# A nanobody against a META domain-containing protein from Hydrogenophaga

Target sequence: MPLSDPIPPVRRLLLALGTCLTLAACATSQAVPPLAGSEWRLSHINDDAVLAHPPATLVFGADGRLSGHGTCNRFTASYRLDSDRLTIGPVAATRIGCPGPVGQQENRYLQALQGAAQVRQQDGGLLIRSDSPAAVLRFVPARP

Starting nanobody, numbered sequentially along the chain: EVQLVESGGGLVQAGGSLRLSCVASGITIEGHLLAWYRQPPGNERDWVATIYEGDTYYADSVKGRFTVSRDNAKNTLYLQMNSLEPEDTATYYCWDYDHEIWGQGTLVTVSS

This is the structural model for those sequences.
Amino acid sequence: MPLSDPIPPVRRLLLALGTCLTLAACATSQAVPPLAGSEWRLSHINDDAVLAHPPATLVFGADGRLSGHGTCNRFTASYRLDSDRLTIGPVAATRIGCPGPVGQQENRYLQALQGAAQVRQQDGGLLIRSDSPAAVLRFVPARP
Amino acid sequence: EVQLVESGGGLVQAGGSLRLSCVASGITIEGHLLAWYRQPPGNERDWVATIYEGDTYYADSVKGRFTVSRDNAKNTLYLQMNSLEPEDTATYYCWDYDHEIWGQGTLVTVSS
Repeated sequence: MPLSDPIPPVRRLLLALGTCLTLAACATSQAVPPLAGSEWRLSHINDDAVLAHPPATLVFGADGRLSGHGTCNRFTASYRLDSDRLTIGPVAATRIGCPGPVGQQENRYLQALQGAAQVRQQDGGLLIRSDSPAAVLRFVPARP
Repeated sequence: EVQLVESGGGLVQAGGSLRLSCVASGITIEGHLLAWYRQPPGNERDWVATIYEGDTYYADSVKGRFTVSRDNAKNTLYLQMNSLEPEDTATYYCWDYDHEIWGQGTLVTVSS
């Protein structure tokens, strides 16, 4: 009965299955949906959580148009995406009065969008990095 | 159907007071950014006051005389207008920034 001490074939199969399951779990995290047609809600500007109401939003149109709510005012712009490089054209917005902290948030948001340079989807969310002014915009899906 | 309906306008003498109401139906205004605007005869619509949660903001021309408030249980926005002046003559509108809707307006006329 000396064959029971060597590594049995069942033990090697279990290790291989464990490795395959680990690799399969890692592989499922790589799918990233296209930005065109996507809708987002702003959650943070840098480390600052945004106001809950009105929601500030971002919509990537399939026609190369970007739109949404800056907090108080609707906006639109053109956009181009080359890999992770995001270029946003001049932002046009409505002119409804936007006082106090809601107006400050709208200005920060729209200025950062105007200076956008990079975009990345991460953990189901969206990150836009602005170079001028330097800022990071963080978004969640507009719909769960 | 989503509606904002203003009421409480009318004719008042200079120095008098009025309280405007804006009742919402088909939506709930709790937590929303809400404002009063006014349109003087022959002029553009001007911002008057804004309320966001417990914070209030006023145009310089009305500061100290007007008070915006909200009753969430009644789904109603209010504007208390004191020490009224002839320059306050306008149609007053409420605005919900969250839903981007206007009320129909209520006329305030301040006579000298």

All structures and changes in binding described here came from computation, not from measurement.

## CDR3 and CDR2

The first candidate changed the nanobody's Tyr97 to Arg, which was predicted to weaken binding. In CDR3, the tyrosine had rested against target Cys72 and Ile96 and formed a hydrogen bond to the backbone of Gly97. With arginine, the nanobody could not be placed reliably, perhaps because a flexible, charged chain was a poor substitute for the ring in that arrangement. The starting design remained the template.

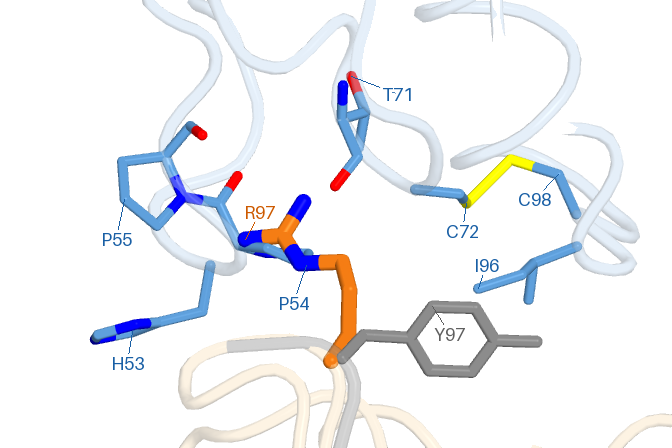
Tyr97 to Arg, overlaid on the earlier pose near target Pro54, Cys72 and Ile96, with the old side chain gray, the new one orange and target residues blue. Only one of the repeated predictions is pictured each time, with dashes for its possible hydrogen bonds; a bond that most other predictions lack is treated as absent in the text.

The next candidate combined Tyr57 to Asp in CDR2 with Tyr97 to Arg and Asp98 to Asn in CDR3. It brought a large predicted gain and became the template. The nanobody shifted on the target. Arg97 now lay against target Pro54 and His69 and hydrogen-bonded to the backbone of Pro55 and Thr71, a role suited to its long reach and hydrogen-bond donors. Asp57 touched target Gly97, where the tyrosine had covered Pro99, Gly100 and Pro101. Asn98 kept the aspartate's contact with target Pro54 but lost its packing and hydrogen bond with His53.

Unchanged residues found new partners too. The nanobody's Leu33 reached Cys72, Trp47 moved from Pro99 to Ile96, and Thr50 took over from Tyr37 in bonding to the target's Gly97 backbone, while Tyr52 stopped leaning on His53. Since Arg97 alone had ranked worse, the gain apparently needed one or both of the accompanying mutations.

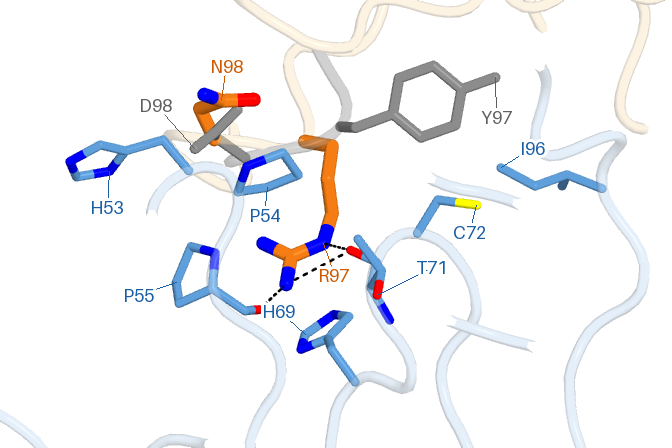
Tyr97 to Arg and Asp98 to Asn, with target His53, Pro54, Pro55, His69 and Thr71.

## The CDR2 loop

Changing the nanobody's Thr56 to Trp ranked better, and this candidate became the template, carrying all four mutations forward. Both side chains only grazed target Pro99, so the contacts did not explain the gain. An indirect effect on the shape of CDR2 was one possibility.

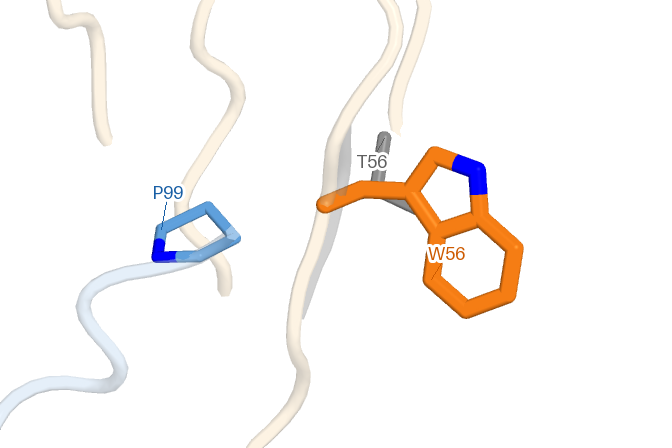
Thr56 to Trp beside target Pro99.

Tyr52 to Glu was predicted to weaken binding sharply and was dropped. In the template, this CDR2 tyrosine sat against target Pro101 and Val102, nonpolar side chains that suit the flat face of an aromatic ring. The glutamate variant had no dependable binding position. A carboxylate probably could not replace that packing, and would be costly to withdraw from water.

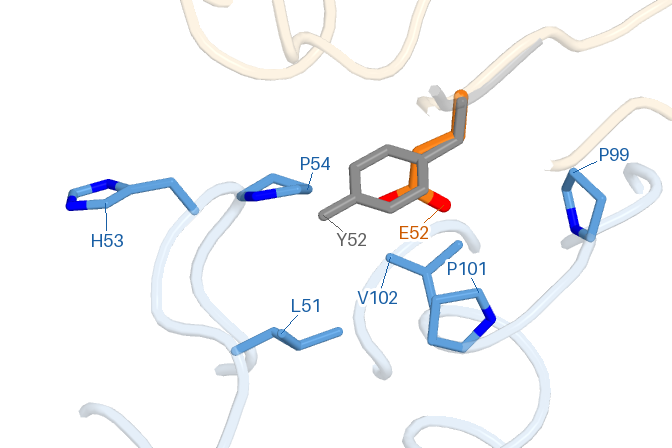
Tyr52 to Glu, overlaid on the earlier pose near target Pro54, Pro101 and Val102.

Reverting the nanobody's Asp57 to Tyr produced a large predicted loss, so Asp57 stayed. The aspartate touched only target Gly97, whereas the tyrosine also reached Cys98 and Pro99. Broader contact therefore did not mean a better design, and the contacts gave no clear reason why. This single reversion did show that aspartate was preferred to tyrosine in the current template, possibly because a short side chain fitted the shifted pose more easily.

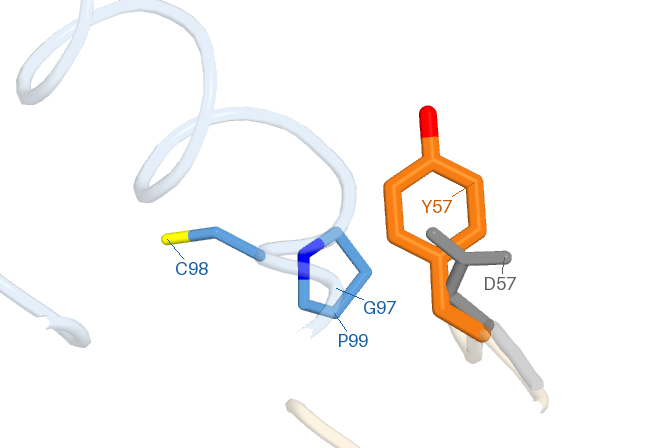
Asp57 to Tyr, with target Gly97, Cys98 and Pro99.

## CDR1 and CDR3 around target Pro54

A candidate with Leu33 to Phe, Arg97 to Tyr and Asn98 to Gly ranked far worse and was set aside. All three template residues had touched target Pro54, with Leu33 of CDR1 also meeting Cys72 and Val102. Arg97 by this stage hydrogen-bonded to His69 as well as to the target backbone. No convincing complex emerged after the mutations. A bulkier ring at 33, the loss of arginine's bonds or a more flexible backbone at 98 could each have contributed.

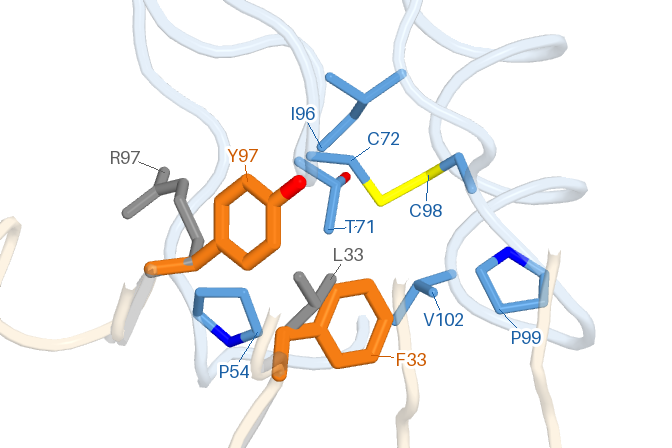
Arg97 to Tyr and Leu33 to Phe, overlaid on the earlier pose near target Pro54, Thr71, Cys72 and Val102.

## CDR2 along target Gly97 to Val102

The nanobody's Asp55 to Gly gave a large predicted loss and was not kept. Aspartate had rested on target Pro99 and Gly100, while glycine made no lasting contact. The effect spread beyond the loop: Leu33 left target Cys72, Trp47 moved from Ile96 back to Pro99, and the hydrogen bond to the Gly97 backbone passed from Thr50 back to Tyr37. The nanobody's Trp95 also picked up Cys72. This partial return to the starting contacts suggested that Asp55 helped hold the newer pose, either through its packing or by keeping CDR2 less flexible than glycine would.

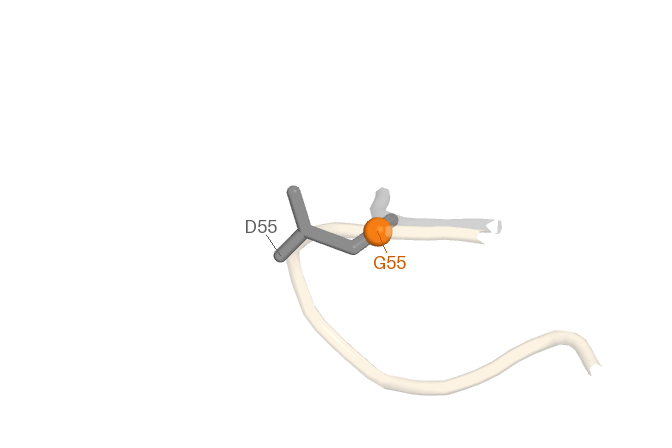
Asp55 to Gly, with the old binder overlaid on the new pose and no target residue near enough to be drawn.

Together, Tyr52 to Asp, Asp55 to Glu and Asp57 to Arg were predicted to weaken binding greatly, leaving the template unchanged. These CDR2 positions had covered target Pro101 and Val102, Pro99 and Gly100, and Gly97, respectively. The variant's placement was uncertain. Trading the ring at 52 for an acid echoed the glutamate candidate, although the longer side chains at 55 and 57 might also have disturbed the fit.

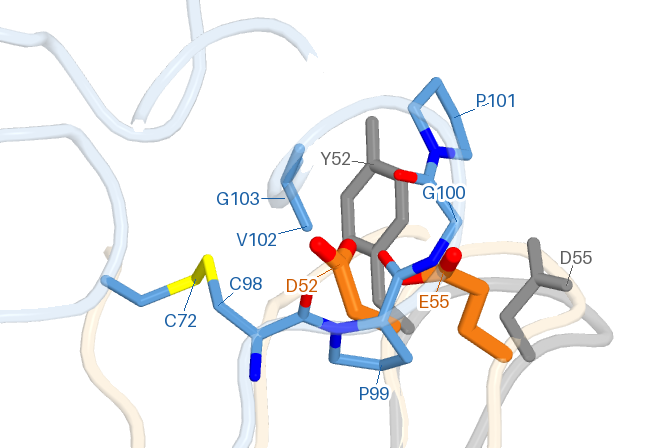
Tyr52 to Asp and Asp55 to Glu, overlaid on the earlier pose along target Cys98 to Gly103.

Another candidate carried Trp56 to Thr, Asp57 to Tyr and Asn98 to Ser. It ranked far worse and was discarded. The template's light touch on target Pro99 and its contacts with Gly97 and Pro54 gave way to a complex that could not be modelled with confidence. Both CDR2 reversions restored residues that had ranked worse in single comparisons, so the result said little about serine at 98.

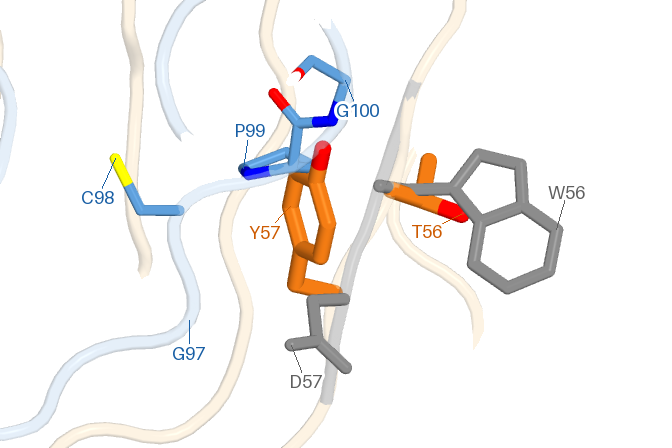
Asp57 to Tyr and Trp56 to Thr, overlaid on the earlier pose along target Gly97 to Gly100.

## Nanobody position 97 and its surroundings

Arg97 to Phe led to a large predicted loss, and arginine was retained. Phenylalanine could in principle pack on target Pro54, but its side chain cannot donate hydrogen bonds to His69 or the backbone of Pro55 and Thr71. The variant found no reliable pose, consistent with this site needing polar interactions as well as bulk.

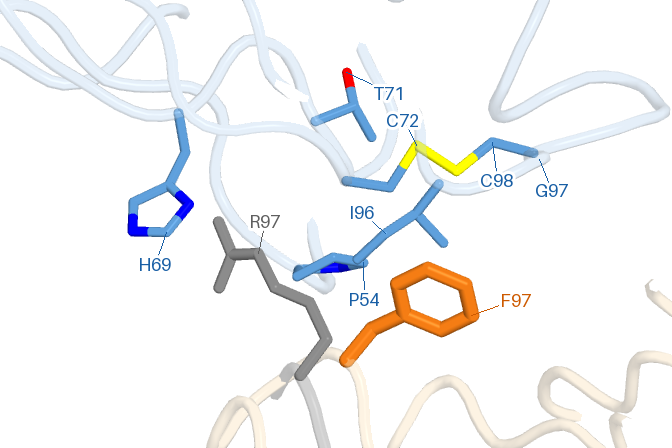
Arg97 to Phe, with target Pro54, His69, Thr71 and Cys72.

The combination of Leu33 to Ile, Asp57 to Asn and Arg97 to Gln also ranked far worse and was not adopted. How it would sit on the target was unresolved. Isoleucine moved the branch point of the side chain facing target Pro54, Cys72 and Val102, and asparagine removed the charge beside target Gly97. Glutamine could still donate hydrogen bonds, but with less reach than arginine and no charge. These effects could not be separated.

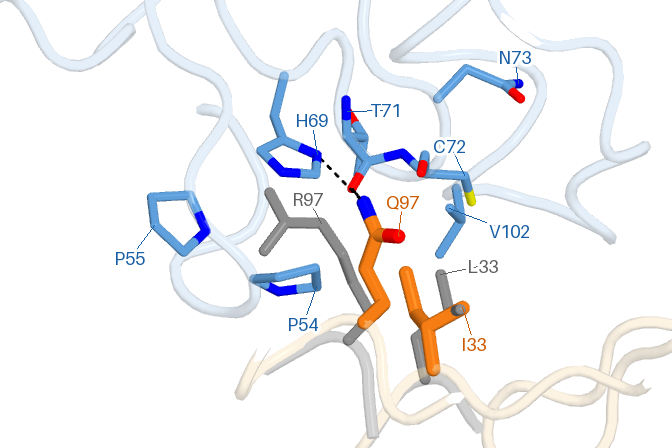
Arg97 to Gln and Leu33 to Ile, with target Pro54, Pro55, His69, Thr71, Cys72 and Val102.

On its own, Arg97 to His was predicted to weaken binding substantially, so the template stood. Histidine kept contact with target Pro54, packed against Cys72 and hydrogen-bonded to the Cys72 backbone. However, arginine's bonds to Pro55, Thr71 and His69 disappeared, and the framework's Tyr37 lost touch with target Ile96. The shorter side chain seemed able to find a nearby partner without spanning the site that arginine had occupied.

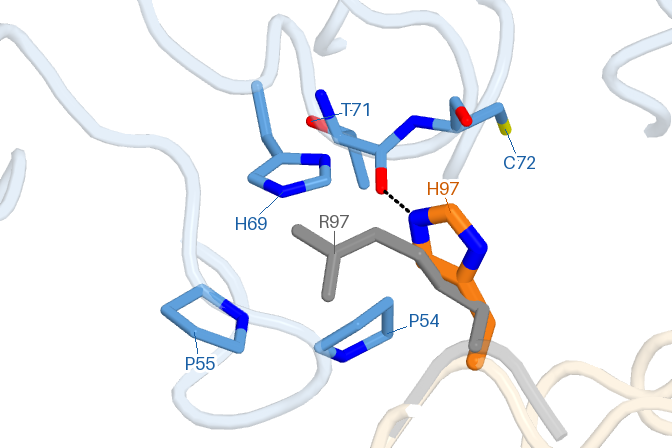
Arg97 to His, with target Pro54, Pro55, His69, Thr71 and Cys72.

## CDR2 beside target Pro99

A large predicted loss followed the nanobody's Thr50 to Gln, which was not carried forward. Threonine had hydrogen-bonded to the target's Gly97 backbone while resting on Pro99, a pairing that suits a compact side chain with both a hydroxyl and a methyl group. With glutamine, no well-defined complex was obtained. Although polar, it was probably too long to bond at the same close range.

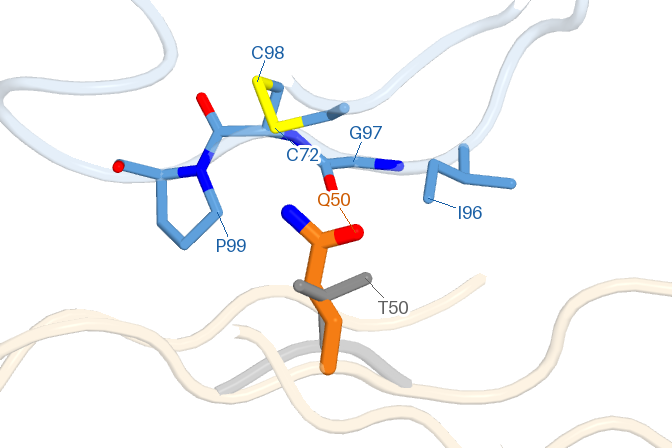
Thr50 to Gln, overlaid on the earlier pose near target Ile96, Gly97, Cys98 and Pro99.

The candidate with Trp56 to Ile ranked far worse, and Trp56 was kept. Isoleucine only brushed target Pro99, just as tryptophan had, and the nanobody's Trp95 even gained contact with target Ile96. Again the contacts did not account for the outcome. Threonine and isoleucine both branch close to the backbone and both ranked below tryptophan, which might reflect an influence on loop shape.

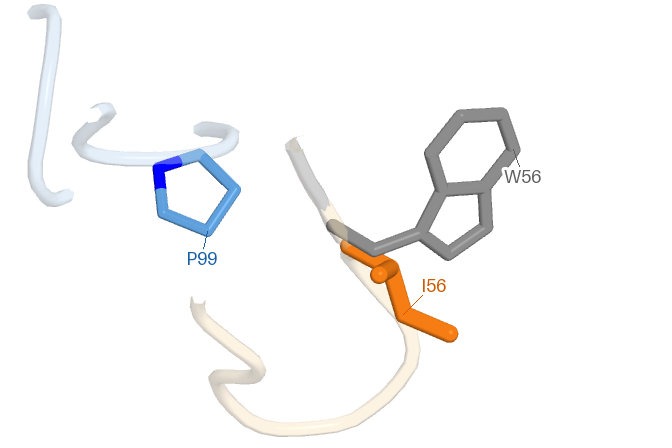
Trp56 to Ile beside target Pro99.

## Across the CDR loops

Thr50 to Ile, Tyr52 to Arg and Asn98 to Arg were together predicted to weaken binding severely and were dropped. The nanobody had no trustworthy placement. Isoleucine lacked the hydroxyl with which Thr50 could bond to target Gly97, and the arginines put long, charged chains where the template had met Pro101, Val102 and Pro54. Any of these changes could have been responsible.

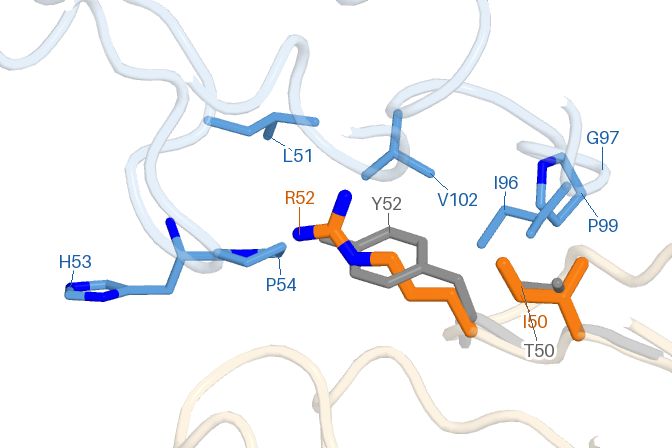
Tyr52 to Arg and Thr50 to Ile, overlaid on the earlier pose near target Pro54, Gly97, Pro99 and Val102.

A candidate with Leu33 to Asp, Asp55 to Arg and Arg97 to Ser gave a large predicted loss and did not replace the template. Its binding position was likewise unclear. Aspartate introduced charge where leucine had met the nonpolar target residues Pro54, Cys72 and Val102. Arginine reversed the charge beside Pro99 and Gly100, and serine was probably too short to bridge Pro55, His69 and Thr71. No single cause could be assigned.

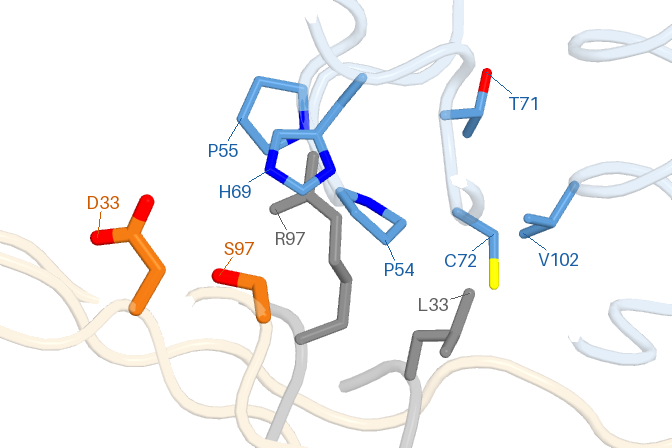
Arg97 to Ser and Leu33 to Asp, with target Pro54, Pro55, His69, Thr71, Cys72 and Val102.

## The complete interface

The best design carried Thr56 to Trp, Tyr57 to Asp, Tyr97 to Arg and Asp98 to Asn. It ranked far better than the starting nanobody, and its interface was predicted with confidence.

Final sequence: EVQLVESGGGLVQAGGSLRLSCVASGITIEGHLLAWYRQPPGNERDWVATIYEGDWDYADSVKGRFTVSRDNAKNTLYLQMNSLEPEDTATYYCWDRNHEIWGQGTLVTVSS

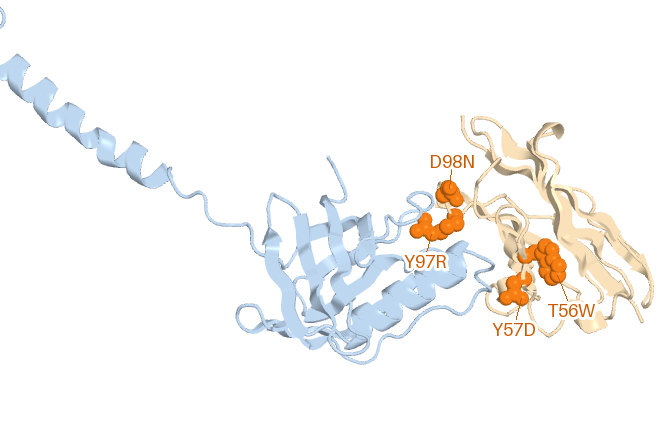
The whole final complex, with the target pale blue, the nanobody pale orange and the side chains that differ from the start as orange spheres.

The predictions favored a binder that covered the target's nonpolar loop residues while hydrogen-bonding to exposed backbone. At nanobody position 97 they favored arginine, reaching Pro55, Thr71 and His69, but only in company with the changes at 57 and 98. In CDR2 they favored a small hydroxyl-bearing residue at 50 for the target's Gly97 backbone, an aromatic ring at 52 for Pro101 and Val102, and aspartates at 55 and 57. Tryptophan was preferred at 56 despite making little contact.

Leu33 and the framework's Tyr37 and Trp47 supplied further nonpolar packing, and Asn98 rested on target Pro54, although none of these was tested alone. The changes to avoid in this pose were an acid at 52, a longer side chain at 50, glycine at 55, threonine or isoleucine at 56, tyrosine at 57 and a ring in place of Arg97. Added contacts were not in themselves a sign of stronger predicted binding.